Designing a minibinder against a bacterial nucleotidyltransferase domain

The starting design is a 64-residue minibinder that lays two helices across its target, a bacterial polymerase beta nucleotidyltransferase domain-containing protein. Every structure here is predicted, and every binding outcome is inferred from those models rather than measured.

Target sequence: MAIDVTTLPEVARRVVAEIKEHPKVFAIFLFGSWARGEQMPISDVDIAVLLDNPNKSDEADIGSMYSPTVDVVLFHRLPIRIQFQVLKEGQPLFVRDEEKLKEVTFQVMRQYHEMEWFYRRYFEEVLR

Starting binder sequence: MRRLTPEERRERNERRVERLTRYALDAYLRKNAGDPKKTSPEGIEEYLEIVVGRLYEAFMVNPQ

Co-folded model of the target and the binder:
């Protein structure tokens, strides 16, 4: 279920509006406390941006955005465990390409489960 | 919009690592709430070492 962007602070709404104009952005997710409805008034707004085949210039365009209360992260830079959690618990604010999002979601789910299988065996050995 | 200085970028990335660590830990604890091994201090410490290391690599070694 997508959260209504109008419930976010004005600065976050402006940041989202600017980001969605970038041609390679195909989705924007809200995550963290705001996505769970657990925010405090001073809580930063956590935004993950999904880019289609970005180059360094594309990453700089998005990653250089400054806001003291909005943290804009590039989704592909996140560790796989956090990518999984963003897709599972996050709320889409913008989706341009539903099929690309499904593809990425499937890839993240596969990678996460593969990593969890190996990590579980390691964890059992370490914590015996 | 203005470009962050290197010091400002480092400070933002340090706060980001802290916030994402708490985000990941909260999710880990919810997922494993019924598992006394994974929710023990030792299990949490092991998980945090992995997560913090990955986040540090992502944002402090190769900054966004």
């Amino acid at each position: 279920m997508a959260i209504d962007v109008t419930t976010l602070p004005e600065v976050a709404r402006r940041v989202v509006a600017e980001i969605k104009e970038h041609p390679k952005v195909f989705a924007i997710f809200l995550f963290g406390s705001w996505a769970r409805g657990e925010q405090m008034p001073i809580s930063d707004v956590d935004i993950a941006v999904l880019l289609d085949n970005p180059n360094k210039s594309d990453e700089a365009d998005i990653g250089s955005m400054y806001s003291p209360t909005v943290d804009v992260v590039l989704f592909h830079r996140l560790p796989i465990r956090i990518q999984f959690q963003v897709l599972k618990e996050g709320q889409p604010l913008f989706v341009r390409d539903e099929e690309k999002l499904k593809e990425v979601t499937f890839q993240v789910m596969r990678q996460y489960h593969e990593m969890e299988w190996f990590y579980r065996r390691y964890f059992e050995e370490v914590l015996r | 919009m203005r470009r962050l200085t290197p010091e400002e970028r480092r400070e933002r990335n340090e706060r980001r690592v802290e916030r994402l660590t708490r985000y990941a830990l909260d999710a880990y604890l919810r997922k494993n709430a019924g598992d006394p091994k994974k929710t023990s201090p030792e299990g949490i410490e092991e998980y945090l070492e992995i997560v913090v290391g990955r986040l540090y690599e992502a944002f402090m070694v190769n900054p966004q």

On the binder's first helix, Arg16 and Arg19 pair with the target's acidic Asp44, Asp46 and Asp71, while Leu20, Tyr23 and Ala24 cover a patch around target Phe31 and Ile82. The second helix runs from target Phe123 and Val126 past Pro79 to Arg77. Both ends of the binder also touch the target.

Q: Binder Arg2, in the opening loop, only grazes target Ser64 and Tyr66. What does Arg2→Thr do?

A: Predicted binding is about the same, so the starting design remains the current lead. Threonine just brushes Tyr66, and neither side chain appears to contribute much.

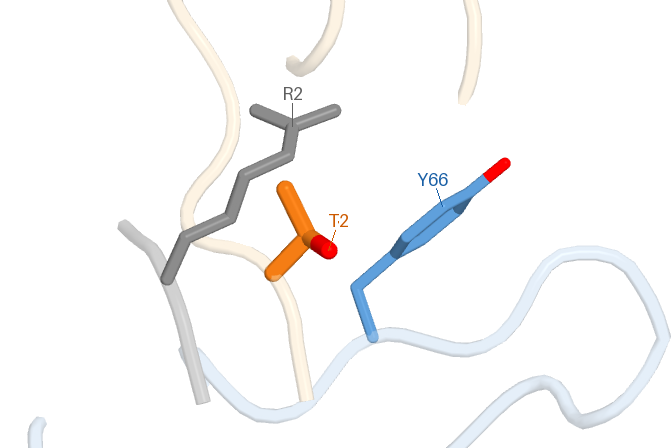
Arg2→Thr beside target Tyr66, with the old side chain in gray, the new one in orange and target residues in blue. Here and below, any dashes link polar atoms that lie close in one sampled model; the description keeps to bonds found in a majority of the models.

Q: Binder Ala27 rests on target Gln85, and Gly43 skims target Leu127. The binder's terminal Gln64 lies against target Gly63, Val73 and Leu74, with hydrogen bonds to the backbone of Val72 and Leu74. How does Ala27→Gln/Gly43→Tyr/Gln64→Leu fare?

A: It leaves predicted binding essentially unchanged and is set aside. Gln27 still meets target Gln85, Tyr43 reaches target Phe123 and Leu127, and Leu64 touches target Glu59, Gly63, Leu74 and Arg77. The added packing may be offset by the lost hydrogen bonds.

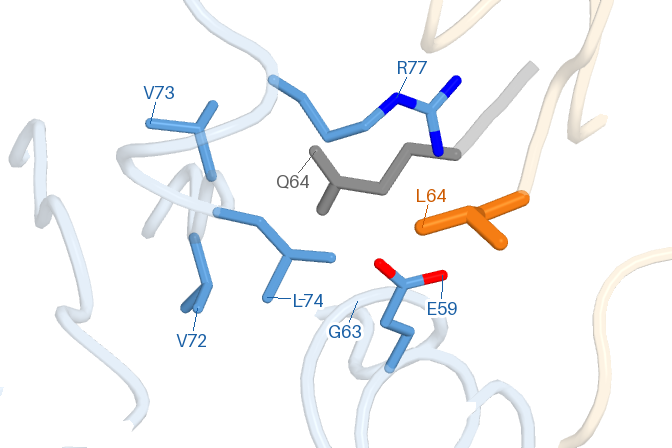
Gln64→Leu among target Glu59, Gly63, Val72, Val73, Leu74 and Arg77.

Q: In the first helix, binder Arg16 forms a salt bridge with target Asp71, lies on Val73 and hydrogen-bonds to the Val72 backbone. Binder Leu20 sits against target Phe31. What follows from Arg16→Glu/Leu20→Lys?

A: The pair is predicted to weaken binding greatly and is dropped. The binder can no longer be placed reliably. Glutamate would probably repel target Asp71, and lysine would bring charge into a hydrophobic patch, though either change could be the main cause.

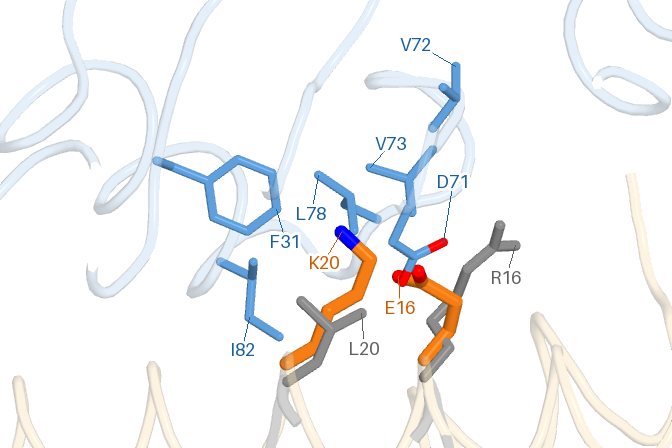
Arg16→Glu/Leu20→Lys laid onto the earlier design's pose, near target Phe31, Asp71, Val72 and Val73.

Q: Binder Arg3 lightly touches target Ser64, while binder Ala58 and Asn62 both hydrogen-bond through their backbones to target Arg77. What about Arg3→Glu/Ala58→Pro/Asn62→Leu?

A: Predicted binding weakens sharply, with no dependable pose, and the current lead stands. Proline is a plausible culprit, since it can distort the helix that presents these backbone groups to Arg77, but this design does not separate the three changes.

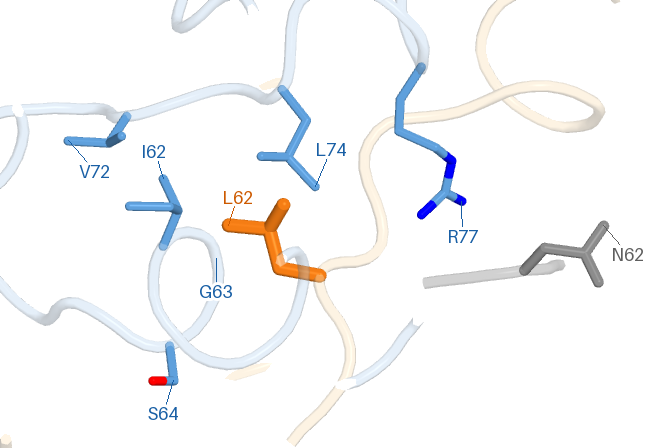
Asn62→Leu laid onto the earlier design's pose, near target Ile62, Gly63, Ser64 and Arg77.

Q: Binder Lys38, in the loop between the helices, has no consistent contact with the target. Does Lys38→Ala matter?

A: It makes little difference to predicted binding and is not kept. Alanine finds no lasting partner either, which suggests that shortening the lysine removes little from the interface.

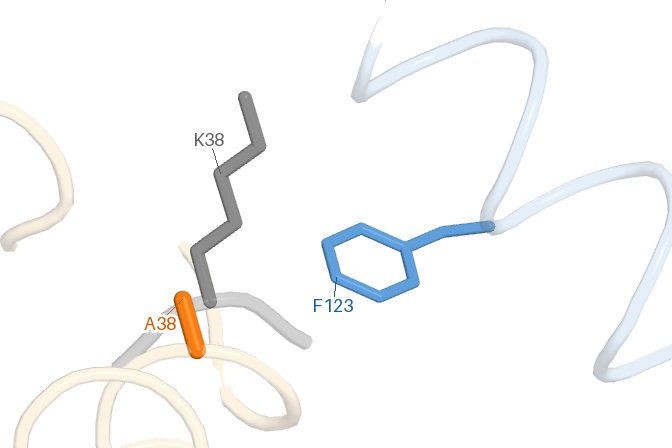
Lys38→Ala with target Phe123.

Q: In the second helix, binder Glu46 lies against target Phe123 and Val126. What is the effect of Glu46→Leu?

A: This change is predicted to strengthen binding, and the design becomes the current lead. Leucine keeps both contacts and adds target Tyr122 and Leu127. This face of the target helix is aromatic and aliphatic, so it likely suits a nonpolar side chain better than a carboxylate, which is costly to remove from water.

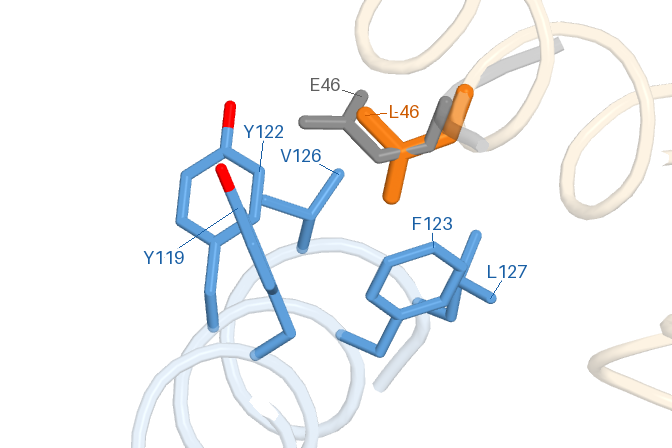
Glu46→Leu beside target Tyr119, Tyr122, Phe123, Val126 and Leu127.

Q: Next door, binder Glu45 makes no persistent contact with the target. What happens with Glu45→Ala?

A: Binding is predicted to weaken, so the glutamate stays. Alanine has no regular target partner either, and the contacts do not explain the result.

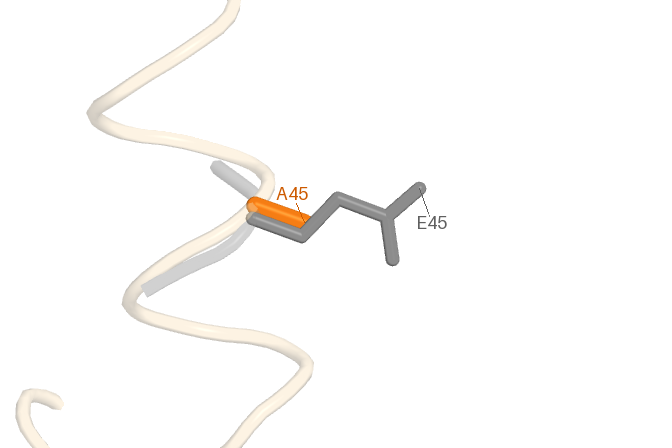
Glu45→Ala, with no target residue near enough to be drawn.

Q: Binder Lys31, in the first helix, hydrogen-bonds to target Tyr112 and forms a salt bridge with target Glu116. What does the charge reversal Lys31→Glu do?

A: Predicted binding holds level, and the current lead is unchanged. Glutamate gives up both interactions but pairs with target Lys88. With charges of both signs nearby, one salt bridge can apparently stand in for another.

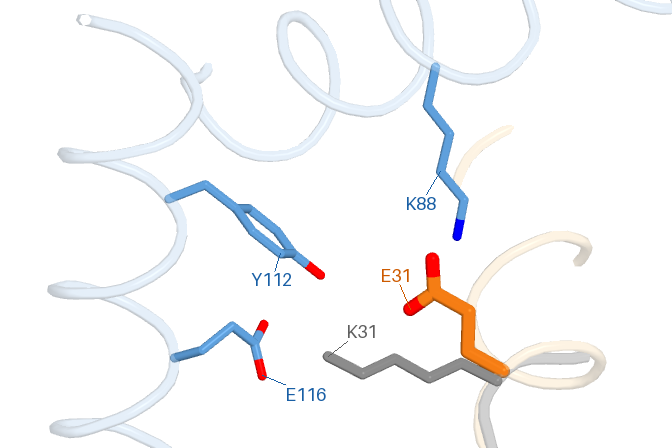
Lys31→Glu among target Lys88, Tyr112 and Glu116.

Q: Late in the second helix, the backbone of binder Ala58 hydrogen-bonds to target Arg77. How does Ala58→Trp turn out?

A: It is predicted to weaken binding severely and is discarded. No trustworthy pose emerges, so the cause is uncertain, but the bulky ring may keep the helix from approaching Arg77. Together with the earlier proline design, this hints that the position needs a small residue that favors a helix.

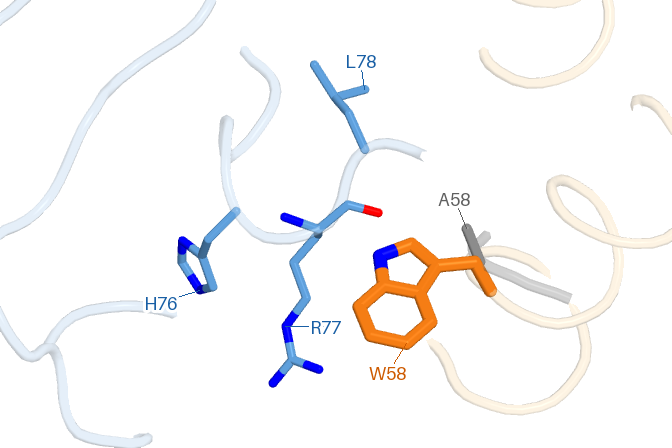
Ala58→Trp with target His76, Arg77 and Leu78.

Q: In the current lead, binder Arg2 shares a backbone hydrogen bond with target Tyr66, and binder Tyr47 lies against target Arg81 and Phe123. What comes of Arg2→Lys/Tyr47→Phe?

A: Together they are predicted to strengthen binding, and both are carried forward. Lys2 rests on target Tyr66, while Phe47 keeps the tyrosine's partners. Removing a hydroxyl from a partly buried ring may help, though neither change is tested alone.

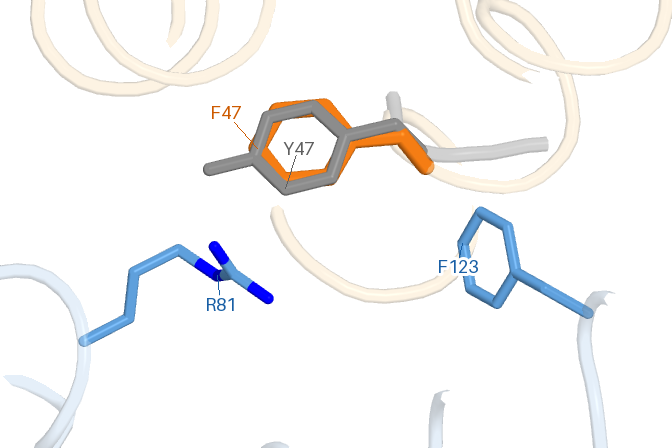
Tyr47→Phe beside target Arg81 and Phe123.

Q: Binder Phe59, in the second helix, sits on target Arg77 and Leu78. What does adding a hydroxyl with Phe59→Tyr do?

A: No clear shift in binding is predicted, and phenylalanine is retained. Tyrosine only skims target Val73, Arg77 and Leu78. Meanwhile binder Leu20 gains contact with target Leu78, perhaps making up for the looser fit.

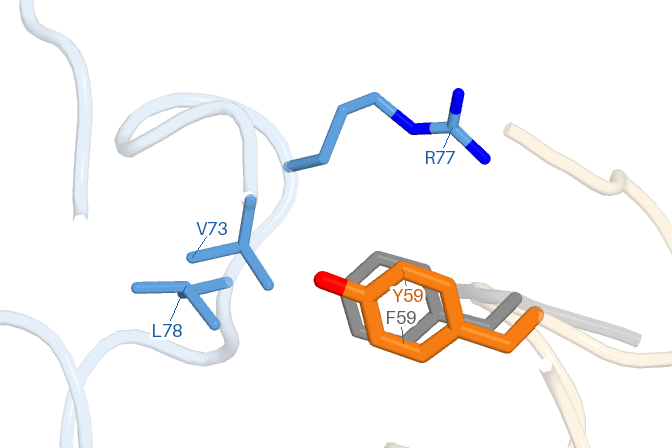
Phe59→Tyr near target Val73, Arg77 and Leu78.

Q: Binder Lys38 now brushes target Phe123 and Leu127 from its loop. What about Lys38→Leu?

A: Predicted binding strengthens, making this design the current lead. Leucine settles against target Phe123. Since alanine made no difference in the starting design, the gain probably comes from a nonpolar side chain long enough to reach that ring, more than from losing the charge.

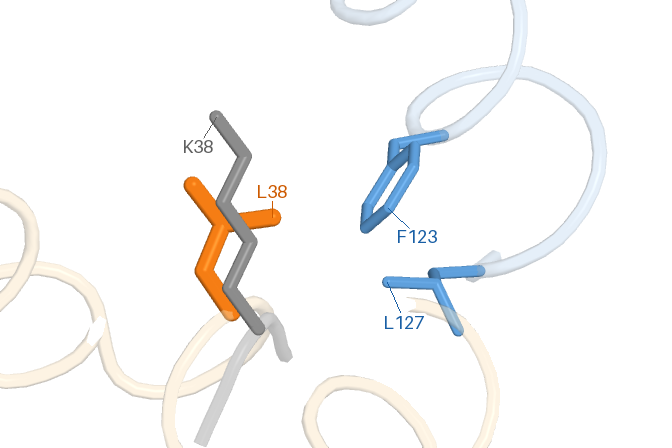
Lys38→Leu beside target Phe123 and Leu127.

Q: Binder Lys31 still engages target Tyr112 and Glu116, and binder Leu38 rests on target Phe123. How does Lys31→His/Leu38→Tyr compare?

A: It roughly matches the current lead in predicted binding and is not adopted. His31 makes only glancing contact with target Glu116 and Arg120. Tyr38 stays on target Phe123 and adds packing and hydrogen bonds with Arg120 and Glu124. Gains and losses may cancel, or both changes may simply be tolerated.

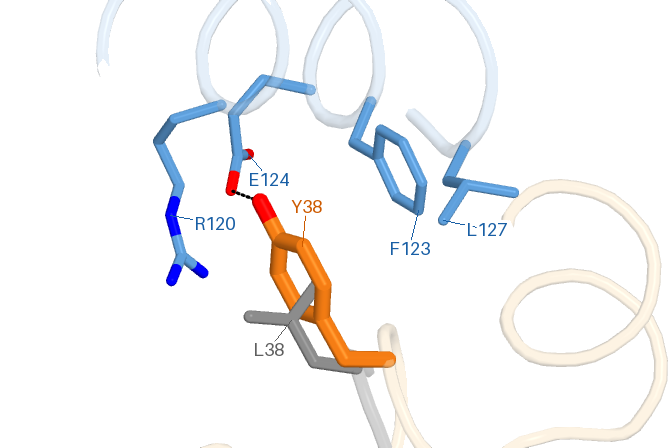
Leu38→Tyr among target Arg120, Phe123, Glu124 and Leu127.

Q: Binder Lys31 has the same partners, Val51 grazes target Arg81, and binder Arg54 lies on target Pro79 while hydrogen-bonding to Tyr119. What results from Lys31→Glu/Val51→Ile/Arg54→Gln?

A: The combination is predicted to strengthen binding, and all three changes enter the current lead. Glu31 pairs with target Arg81 and hydrogen-bonds to Tyr112. Ile51 fits against target Pro79 and Ile82, while binder Gln54 keeps only the Pro79 contact. Isoleucine's extra carbon plausibly fills a hydrophobic gap, but the credit cannot be assigned: Glu31, neutral alone earlier, has a different partner here.

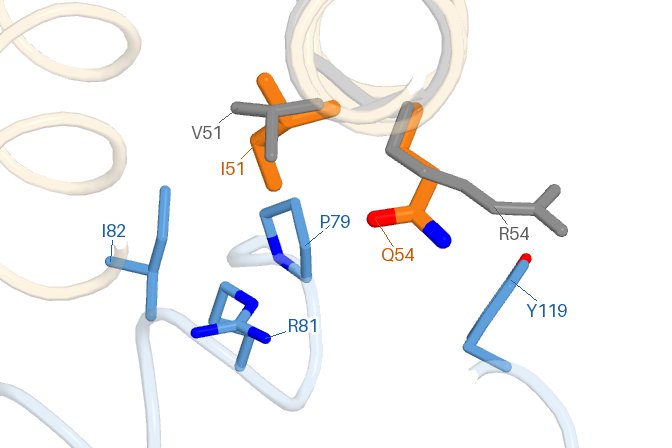
Arg54→Gln/Val51→Ile near target Pro79, Arg81, Ile82 and Tyr119.

Q: A turn along the helix from Ile51, binder Leu55 also contacts target Pro79 and Ile82. What does Leu55→Phe do?

A: Weaker binding is predicted, so leucine remains. Phenylalanine touches the same two residues, but binder Ile51 loses contact with both, and binder Ala24 loses target Ile82. The larger ring seems to crowd its neighbors off the patch.

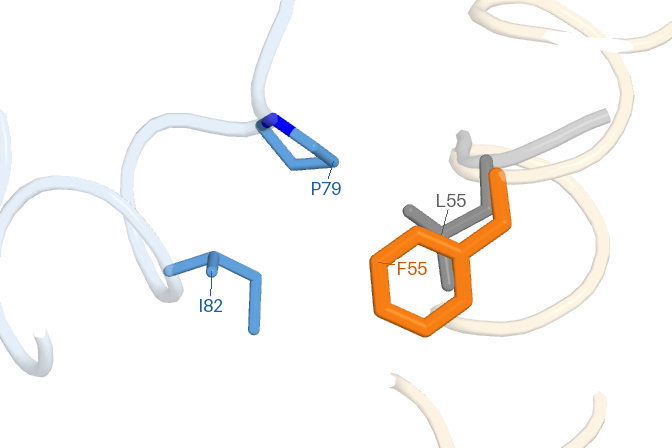
Leu55→Phe beside target Pro79 and Ile82.

Q: Binder Arg19 lies on target Asp44 and forms salt bridges with Asp44, Asp46 and Asp71. Binder Phe47 meets target Arg81 and Phe123. How does Arg19→Lys/Phe47→Tyr fare?

A: These changes are predicted to weaken binding and are left behind. Lys19 keeps all three salt bridges, and Tyr47 hydrogen-bonds to target Arg81 while touching Phe123, yet binder Ile50 and Phe59 lose some packing. Arginine's broad charged group may fit the acidic cluster better, or the restored hydroxyl may be costly, consistent with the earlier design at position 47.

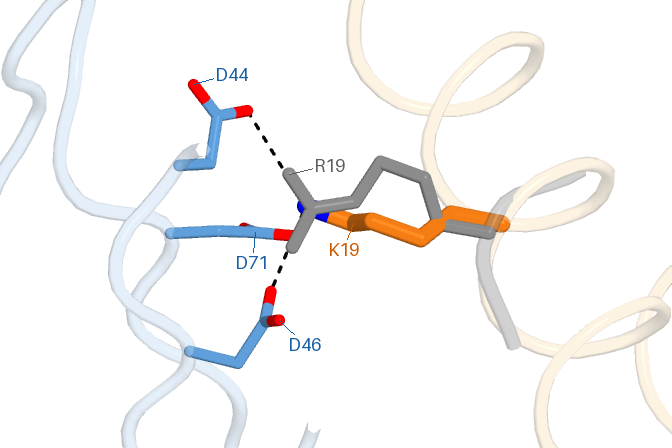
Arg19→Lys among target Asp44, Asp46 and Asp71.

Q: Binder Arg12 now rests on target Tyr66, and binder Gln54 on target Pro79. What is the effect of Arg12→Asn/Gln54→Phe?

A: Predicted binding stays much as it was, and the current lead holds. Both contacts survive, and Phe54 also reaches target Tyr119. These positions appear to accept varied side chains, although opposing effects cannot be excluded.

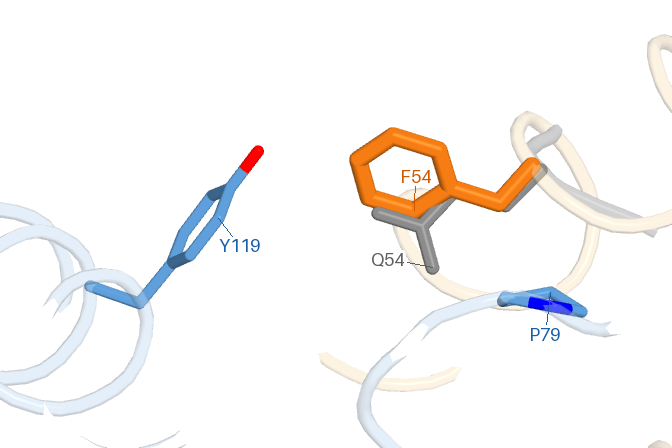
Gln54→Phe beside target Pro79 and Tyr119.

The best design overall carries Arg2→Lys/Lys31→Glu/Lys38→Leu/Glu46→Leu/Tyr47→Phe/Val51→Ile/Arg54→Gln. It is predicted to bind far more strongly than the starting design, and its interface is modelled with confidence.

Final binder sequence: MKRLTPEERRERNERRVERLTRYALDAYLRENAGDPKLTSPEGIELFLEIIVGQLYEAFMVNPQ

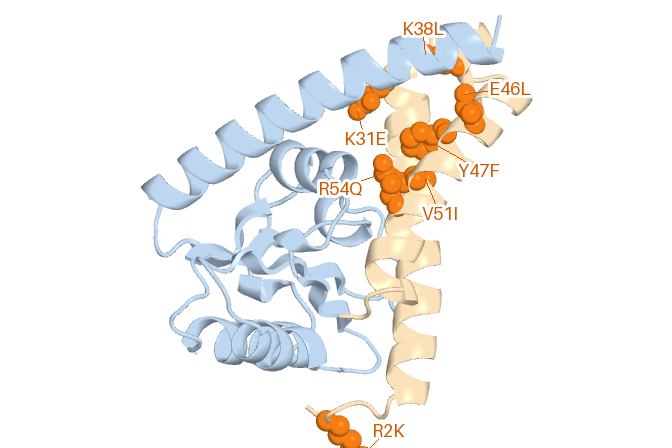
The whole final complex, with the target in pale blue, the binder in pale orange and side chains that differ from the start as orange spheres.

The predictions favor a binder that covers two hydrophobic areas. Around target Phe123, they favor leucine at binder positions 38 and 46, alongside Ile50 and probably Phe47. Around target Pro79 and Ile82, they favor a snug aliphatic group of binder Ala24, Ile51 and Leu55, with Leu20 and Tyr23 extending the cover to target Phe31.

The target's aspartate cluster appears best served by arginines at binder positions 16 and 19, and target Arg77 by the backbone of a small Ala58. Binder position 31 accepts either charge, while positions 2, 12 and 54 seem permissive. The models argue against pairing an acid at 16 with a charge at 20, against phenylalanine at 55, and against tryptophan or, less certainly, proline at 58. They also favor keeping binder Glu45, a reminder that a residue can matter without a lasting contact with the target.